The target is a DUF5659 domain-containing protein from Aneurinibacillus.

Target sequence: MNEKSIRDNYRFVYEIQKAKYIRSQGIEFITKAKHAKTDSVFFLFEYTEEFQRASDEWDLIKIQERMGQR

Starting nanobody, numbered sequentially along its chain: EVQLVESGGGLVQPGGSLRLSCAASGFTVSTYHMGWFRQAPGQEREFVALIASIAGVPDYSDSARGRFTISRDNAKNTVYLQMNSLKPEDTGVYFCAAIRVDNYYVDILDEYWGQGTQVTVSS

Backbone model:
Amino acid sequence: MNEKSIRDNYRFVYEIQKAKYIRSQGIEFITKAKHAKTDSVFFLFEYTEEFQRASDEWDLIKIQERMGQR
Amino acid sequence: EVQLVESGGGLVQPGGSLRLSCAASGFTVSTYHMGWFRQAPGQEREFVALIASIAGVPDYSDSARGRFTISRDNAKNTVYLQMNSLKPEDTGVYFCAAIRVDNYYVDILDEYWGQGTQVTVSS
């Protein structure tokens, strides 16, 4: 499997709080790893409708926090 | 050119209803998180309602929940806010917002605002 196929079927999450939220909705990551150059941790998830809904939910939480509480 | 044009504001008595519209051009509303924010004079702008771009899941402020409904009509490229059981504290300028975020990092890529529409709830 090449990187193009992985990008089509999988999603990277770099924000730890986003990954925690998605897991709280019953969605587990495939792997947790570190970027070799930056030492940044990331989480790889399967791209599903369930993942997209949880990801959207986190987006709305972040937007409300940034724009509605300024 | 991106434009958001709000309409439907006005003067209404307590307990009344109004339906706000936000007509979008220059982008497809289902590709953006869309929402309504409001601002009373001397107050900070506050969140009212959001509808998620892909999943279409709505979210509301505590003050709006149960009284207001956000909806999206993709054929008309328009977002609505149905406001029922209006109270004087709902008075303010209501702004439509369109927010696009990075699918990977939740970074704000685009942030657009309309000019606002005045809602006045008074006896």

All structures and binding outcomes here are computed, not measured.

## Step 1

Problem: Y to L at position 104 and Y to D at position 105, in the binder's CDR3 loop: gain, loss, or wash?

Solution: A predicted loss, so the starting design remains the incumbent, our best so far. Neither version can be placed reliably on the target, so contacts cannot tell us why.

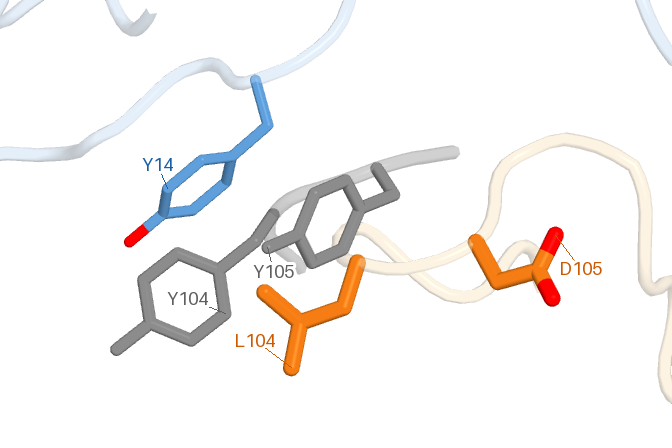
Y to L at position 104 and Y to D at position 105, overlaid near target Y14, with old side chains gray, new ones orange and the target blue. Only one of the repeated predictions is pictured each time, with dashes for its possible hydrogen bonds; some don't hold up in repeat predictions, and the text doesn't count them.

## Step 2

Problem: With L to Y at position 50 in CDR2 and V to I at position 106 in CDR3, would the binder hold on more firmly?

Solution: No, less firmly, by prediction. Both side chains grow, but we have no trustworthy pose to interpret. The incumbent stays.

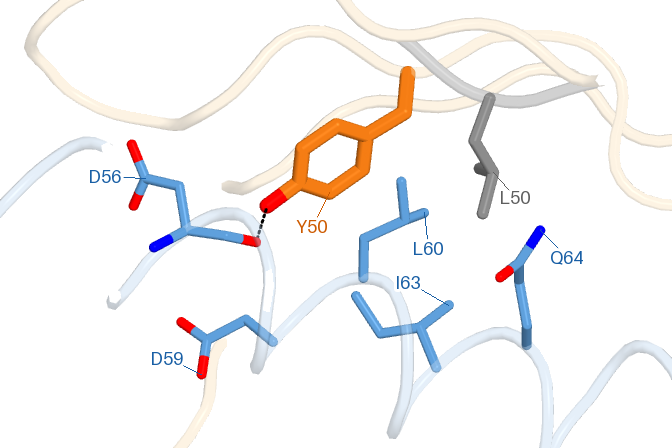
L to Y at position 50, with target D56, D59, L60, I63 and Q64.

## Step 3

Problem: Can you tell whether I to P at position 54 and D to T at position 59, both in CDR2, do damage?

Solution: Yes, predicted binding suffers, and both are dropped. The binder's placement remains uncertain, and so does the cause.

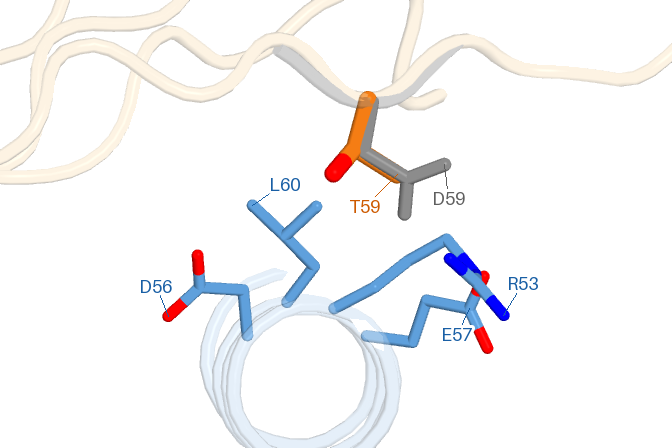
D to T at position 59, overlaid near target R53, D56, E57 and L60.

## Step 4

Problem: A quick check on L to F at position 50 with D to M at position 59: gain, loss, or wash?

Solution: A predicted gain, and a new incumbent. A credible pose emerges along a target helix, with binder F50 against L60 and I63, and binder M59 against D56, E57 and L60. Removing a negative charge beside two target acids plausibly helps, though the mutations cannot be credited separately.

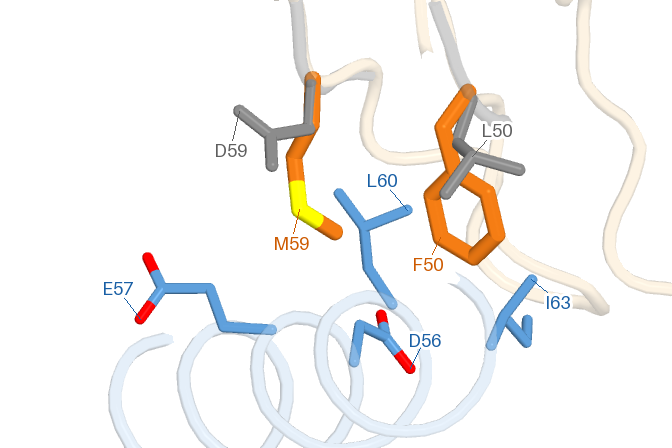
L to F at position 50 and D to M at position 59, overlaid near target D56, E57, L60 and I63.

## Step 5

Problem: Would A to R at position 52, in CDR2, and Y to D at position 104 tighten the grip?

Solution: No, the predicted grip is far weaker, and the pose becomes uncertain. We keep the incumbent, whose A52 rests on target D56 while its Y104 touches target Y14 and hydrogen-bonds to T38. Arginine may be too large, and aspartate cannot replace a ring's packing.

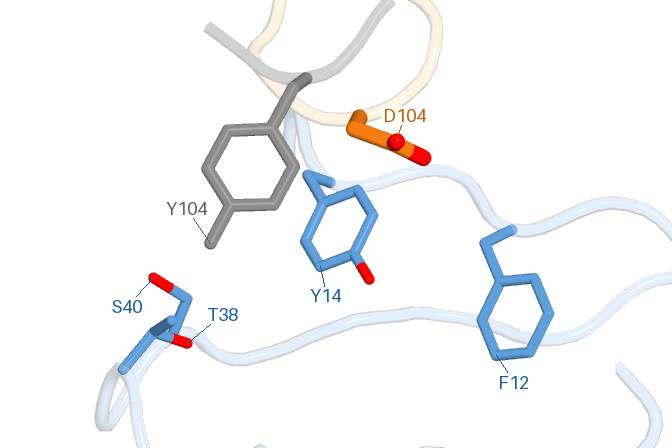
Y to D at position 104, with target F12, Y14, T38 and S40.

## Step 6

Problem: Do F to W at position 50 and E to L at position 111, in CDR3, damage the interface?

Solution: Yes, predicted binding suffers badly, and no dependable pose remains. Tryptophan may crowd target L60 and I63, where phenylalanine fits, and leucine cannot make glutamate's salt bridges to target R66 and R70. Neither is kept.

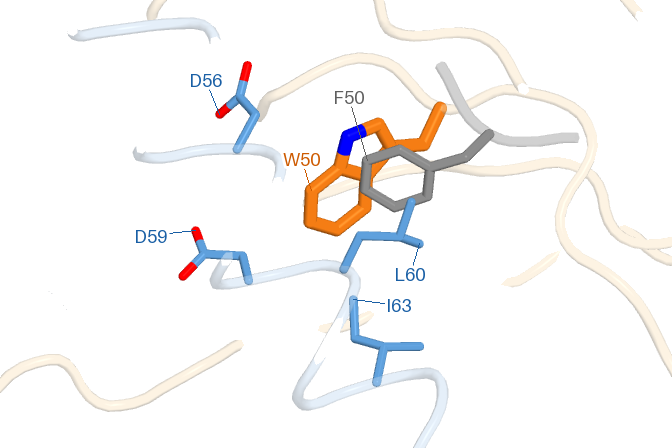
F to W at position 50, with target D56, D59, L60 and I63.

## Step 7

Problem: H to F at position 33, in CDR1, with A to R at position 52: better, worse, or level?

Solution: Far worse in the prediction, with no clear placement, so the incumbent stands. Phenylalanine cannot supply histidine's hydrogen bond to target D59, and arginine may again be cramped against target D56.

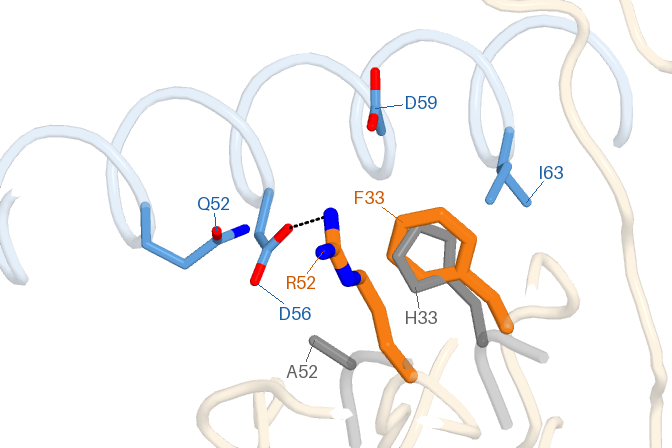
H to F at position 33 and A to R at position 52, with target Q52, D56, D59 and I63.

## Step 8

Problem: If A to R at position 52 comes with I to Y at position 108, in CDR3, is the hold firmer?

Solution: No, it is predicted to be much looser, and both are discarded. The incumbent's I108 lies against target R66, but the variant cannot be positioned reliably. Arginine 52 is common to three large losses, making it a suspect, though it is not tested alone.

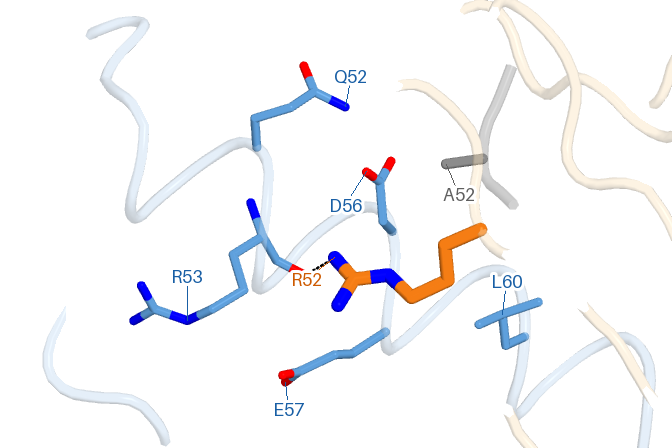
A to R at position 52, with target Q52, R53, D56, E57 and L60.

## Step 9

Problem: Would you say M to G at position 59 and E to A at position 111 harm the interface?

Solution: Yes, computed binding falls sharply and the pose becomes unreliable. Trimming these side chains presumably sacrifices methionine's packing against target D56, E57 and L60, and glutamate's pairing with target R66 and R70. The incumbent stays.

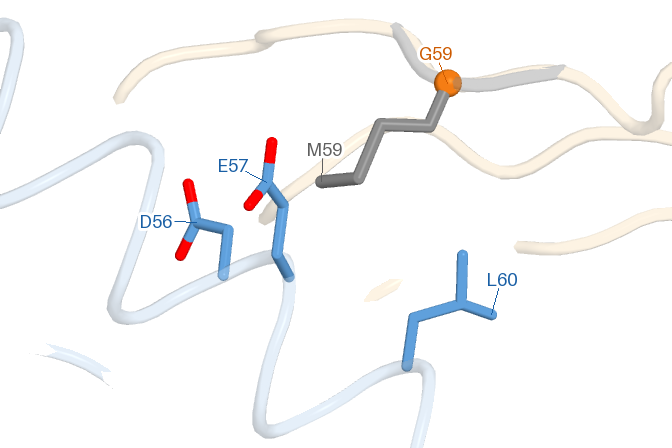
M to G at position 59, laid onto the earlier pose near target D56, E57 and L60.

## Step 10

Problem: V to G at position 106, on its own: gain, loss, or wash?

Solution: A predicted gain, carried forward. Glycine gives up valine's contact with target E15 but keeps the backbone hydrogen bond to K62. Binder V101 now touches target D59, while binder Y104 gains a backbone hydrogen bond with target Y14 and Y105 packs against it. A smaller, more flexible residue may let CDR3 settle closer.

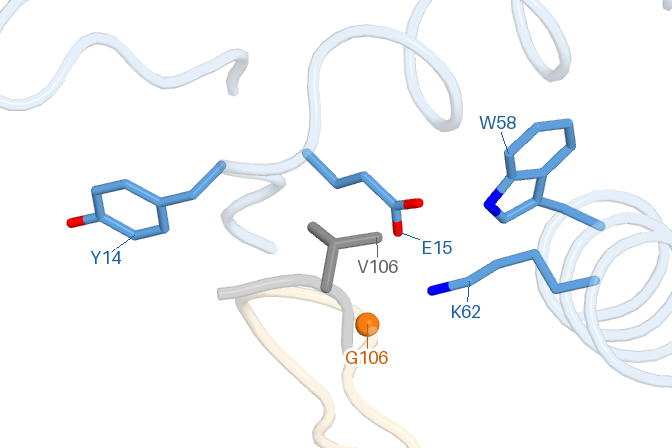
V to G at position 106, with target Y14, E15, W58 and K62.

## Step 11

Problem: Would F to L at position 50 and N to E at position 103, in CDR3, give a firmer hold?

Solution: Yes, by prediction, and this becomes the incumbent. Asparagine only grazes target F12 and K18, whereas glutamate forms a salt bridge with R11. Leucine retains target L60 and I63 and adds Q64. The pose shifts, bringing binder H33 onto target L60 and I63 and taking binder M59 off D56 and E57. Either mutation could be responsible.

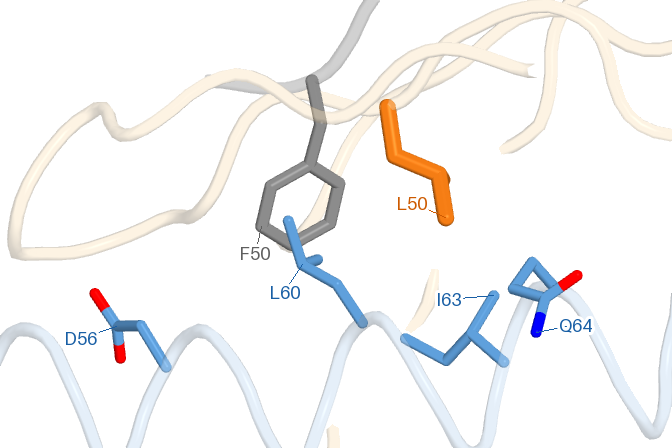
F to L at position 50, with target D56, L60, I63 and Q64.

## Step 12

Problem: Is the interface damaged by A to T at position 55, in CDR2, and Y to W at position 105?

Solution: No, predicted binding benefits, and both are kept. Threonine preserves alanine's contacts with target Q52 and D56, adding packing against R53 and another hydrogen bond to D56. Tryptophan stays on target Y14 and also reaches S40. Both the hydroxyl and the broader ring may contribute.

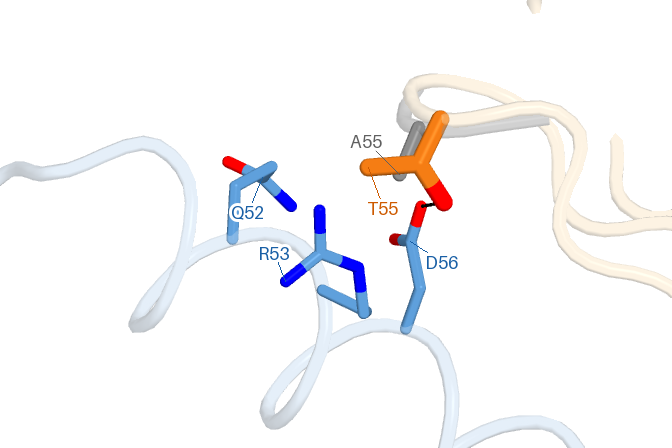
A to T at position 55, with target Q52, R53 and D56.

## Step 13

Problem: Now V to Q at position 57, in CDR2, and I to W at position 108: gain, loss, or wash?

Solution: A predicted wash, so the incumbent remains. Glutamine keeps valine's contact with target R53 and adds a hydrogen bond to its backbone. Isoleucine by now only brushes target R66, while tryptophan covers I63, R66 and M67. Binder V101 loses target I63, however, perhaps offsetting these additions.

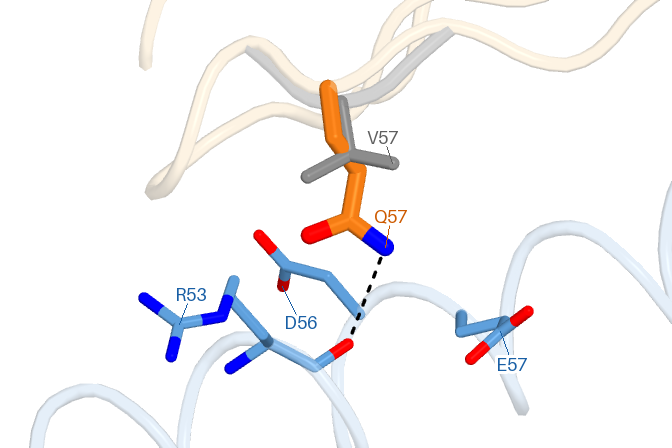
V to Q at position 57, with target R53, D56 and E57.

## Step 14

Problem: With G to M at position 56, in CDR2, and E to D at position 111, would the binder cling more tightly?

Solution: No, less tightly in the model, and neither is adopted. Glycine skims target D56, and methionine finds no lasting partner. Aspartate still touches target M67 but loses the salt bridge to R70, probably for lack of reach. Binder R45 also loses its backbone hydrogen bond with R70.

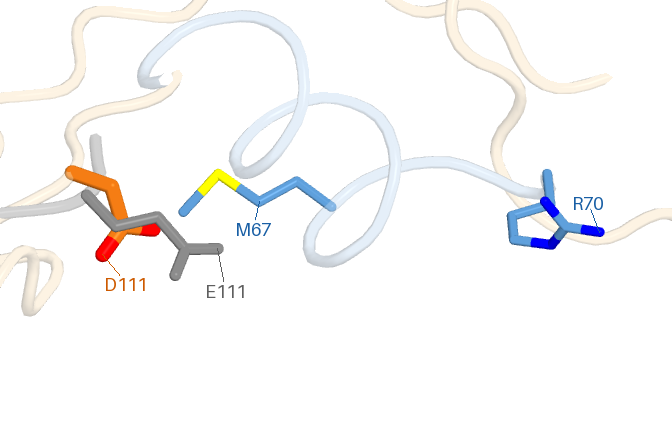
E to D at position 111, with target M67 and R70.

## Step 15

Problem: Can you tell whether M to D at position 59 and E to D at position 111 hurt the interface?

Solution: Yes, binding is expected to suffer, so the incumbent stays. Binder position 59 trades packing against target L60 and I61 for a hydrogen bond to Q64, plausibly a poor exchange on a hydrophobic patch. The salt bridge and backbone hydrogen bond to target R70 disappear again.

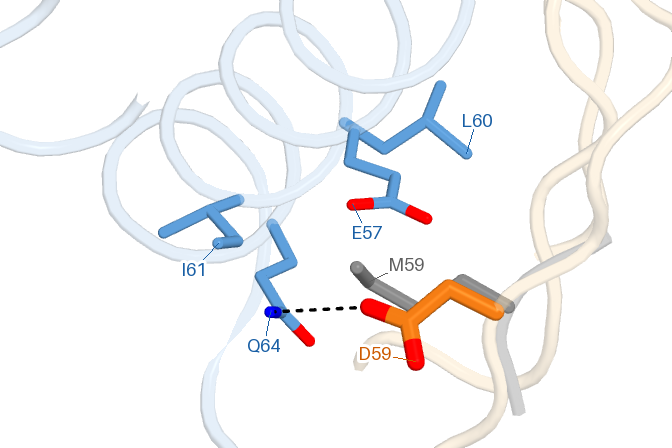
M to D at position 59, with target E57, L60, I61 and Q64.

## Step 16

Problem: A to K at position 52 with E to Y at position 111: gain, loss, or wash?

Solution: A large predicted loss, and both are rejected. Where alanine nestles against target D56 and L60, lysine forms salt bridges with D56 and D59, but the pose shifts and binder H33 loses target D59 and L60. Tyrosine keeps target M67 without the salt bridge to R70. The new charge pairs apparently cannot repay these costs.

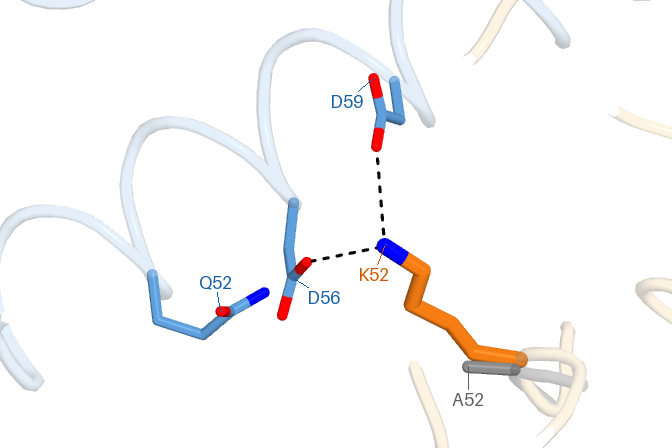
A to K at position 52, overlaid near target Q52, D56 and D59.

## What the target wants

The best design in this series carries M59, G106, E103, T55 and W105 from steps 4, 10, 11 and 12, with position 50 back at leucine. Its predicted binding is far better than the start's.

Final sequence: EVQLVESGGGLVQPGGSLRLSCAASGFTVSTYHMGWFRQAPGQEREFVALIASITGVPMYSDSARGRFTISRDNAKNTVYLQMNSLKPEDTGVYFCAAIRVDEYWGDILDEYWGQGTQVTVSS

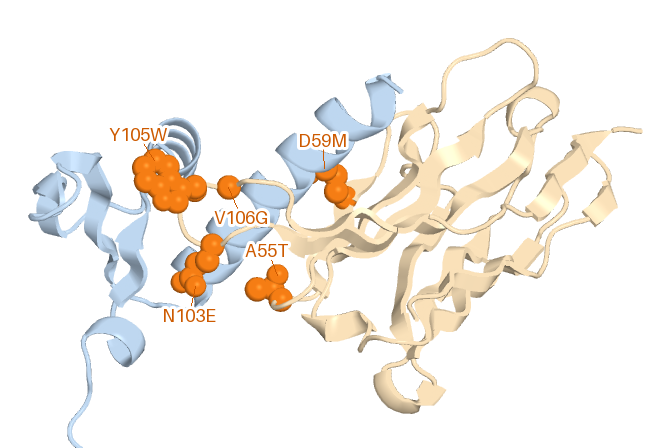
The final complex, with the target pale blue, the binder pale orange and side chains that differ from the start as orange spheres.

The predictions favor hydrophobic cover for the target helix at L60, I61, I63 and M67, supplied by binder L50, M59, I99 and V101 and framework F37 and W113. Alongside, binder H33 and T55 hydrogen-bond to target D59 and D56, respectively.

In CDR3, they favor aromatics at 104 and 105 against target Y14, and glycine at 106, the only mutation tested alone. Glutamates suit the target's arginines: binder E103 pairs with R7 and R11, and E111 with R70.

On the evidence of paired mutations, the predictions argue against long, positive side chains at binder position 52, aspartate or glycine at 59, and shortening or neutralizing E111. Extra contacts alone do not ensure better predicted binding, so always ask what they displace.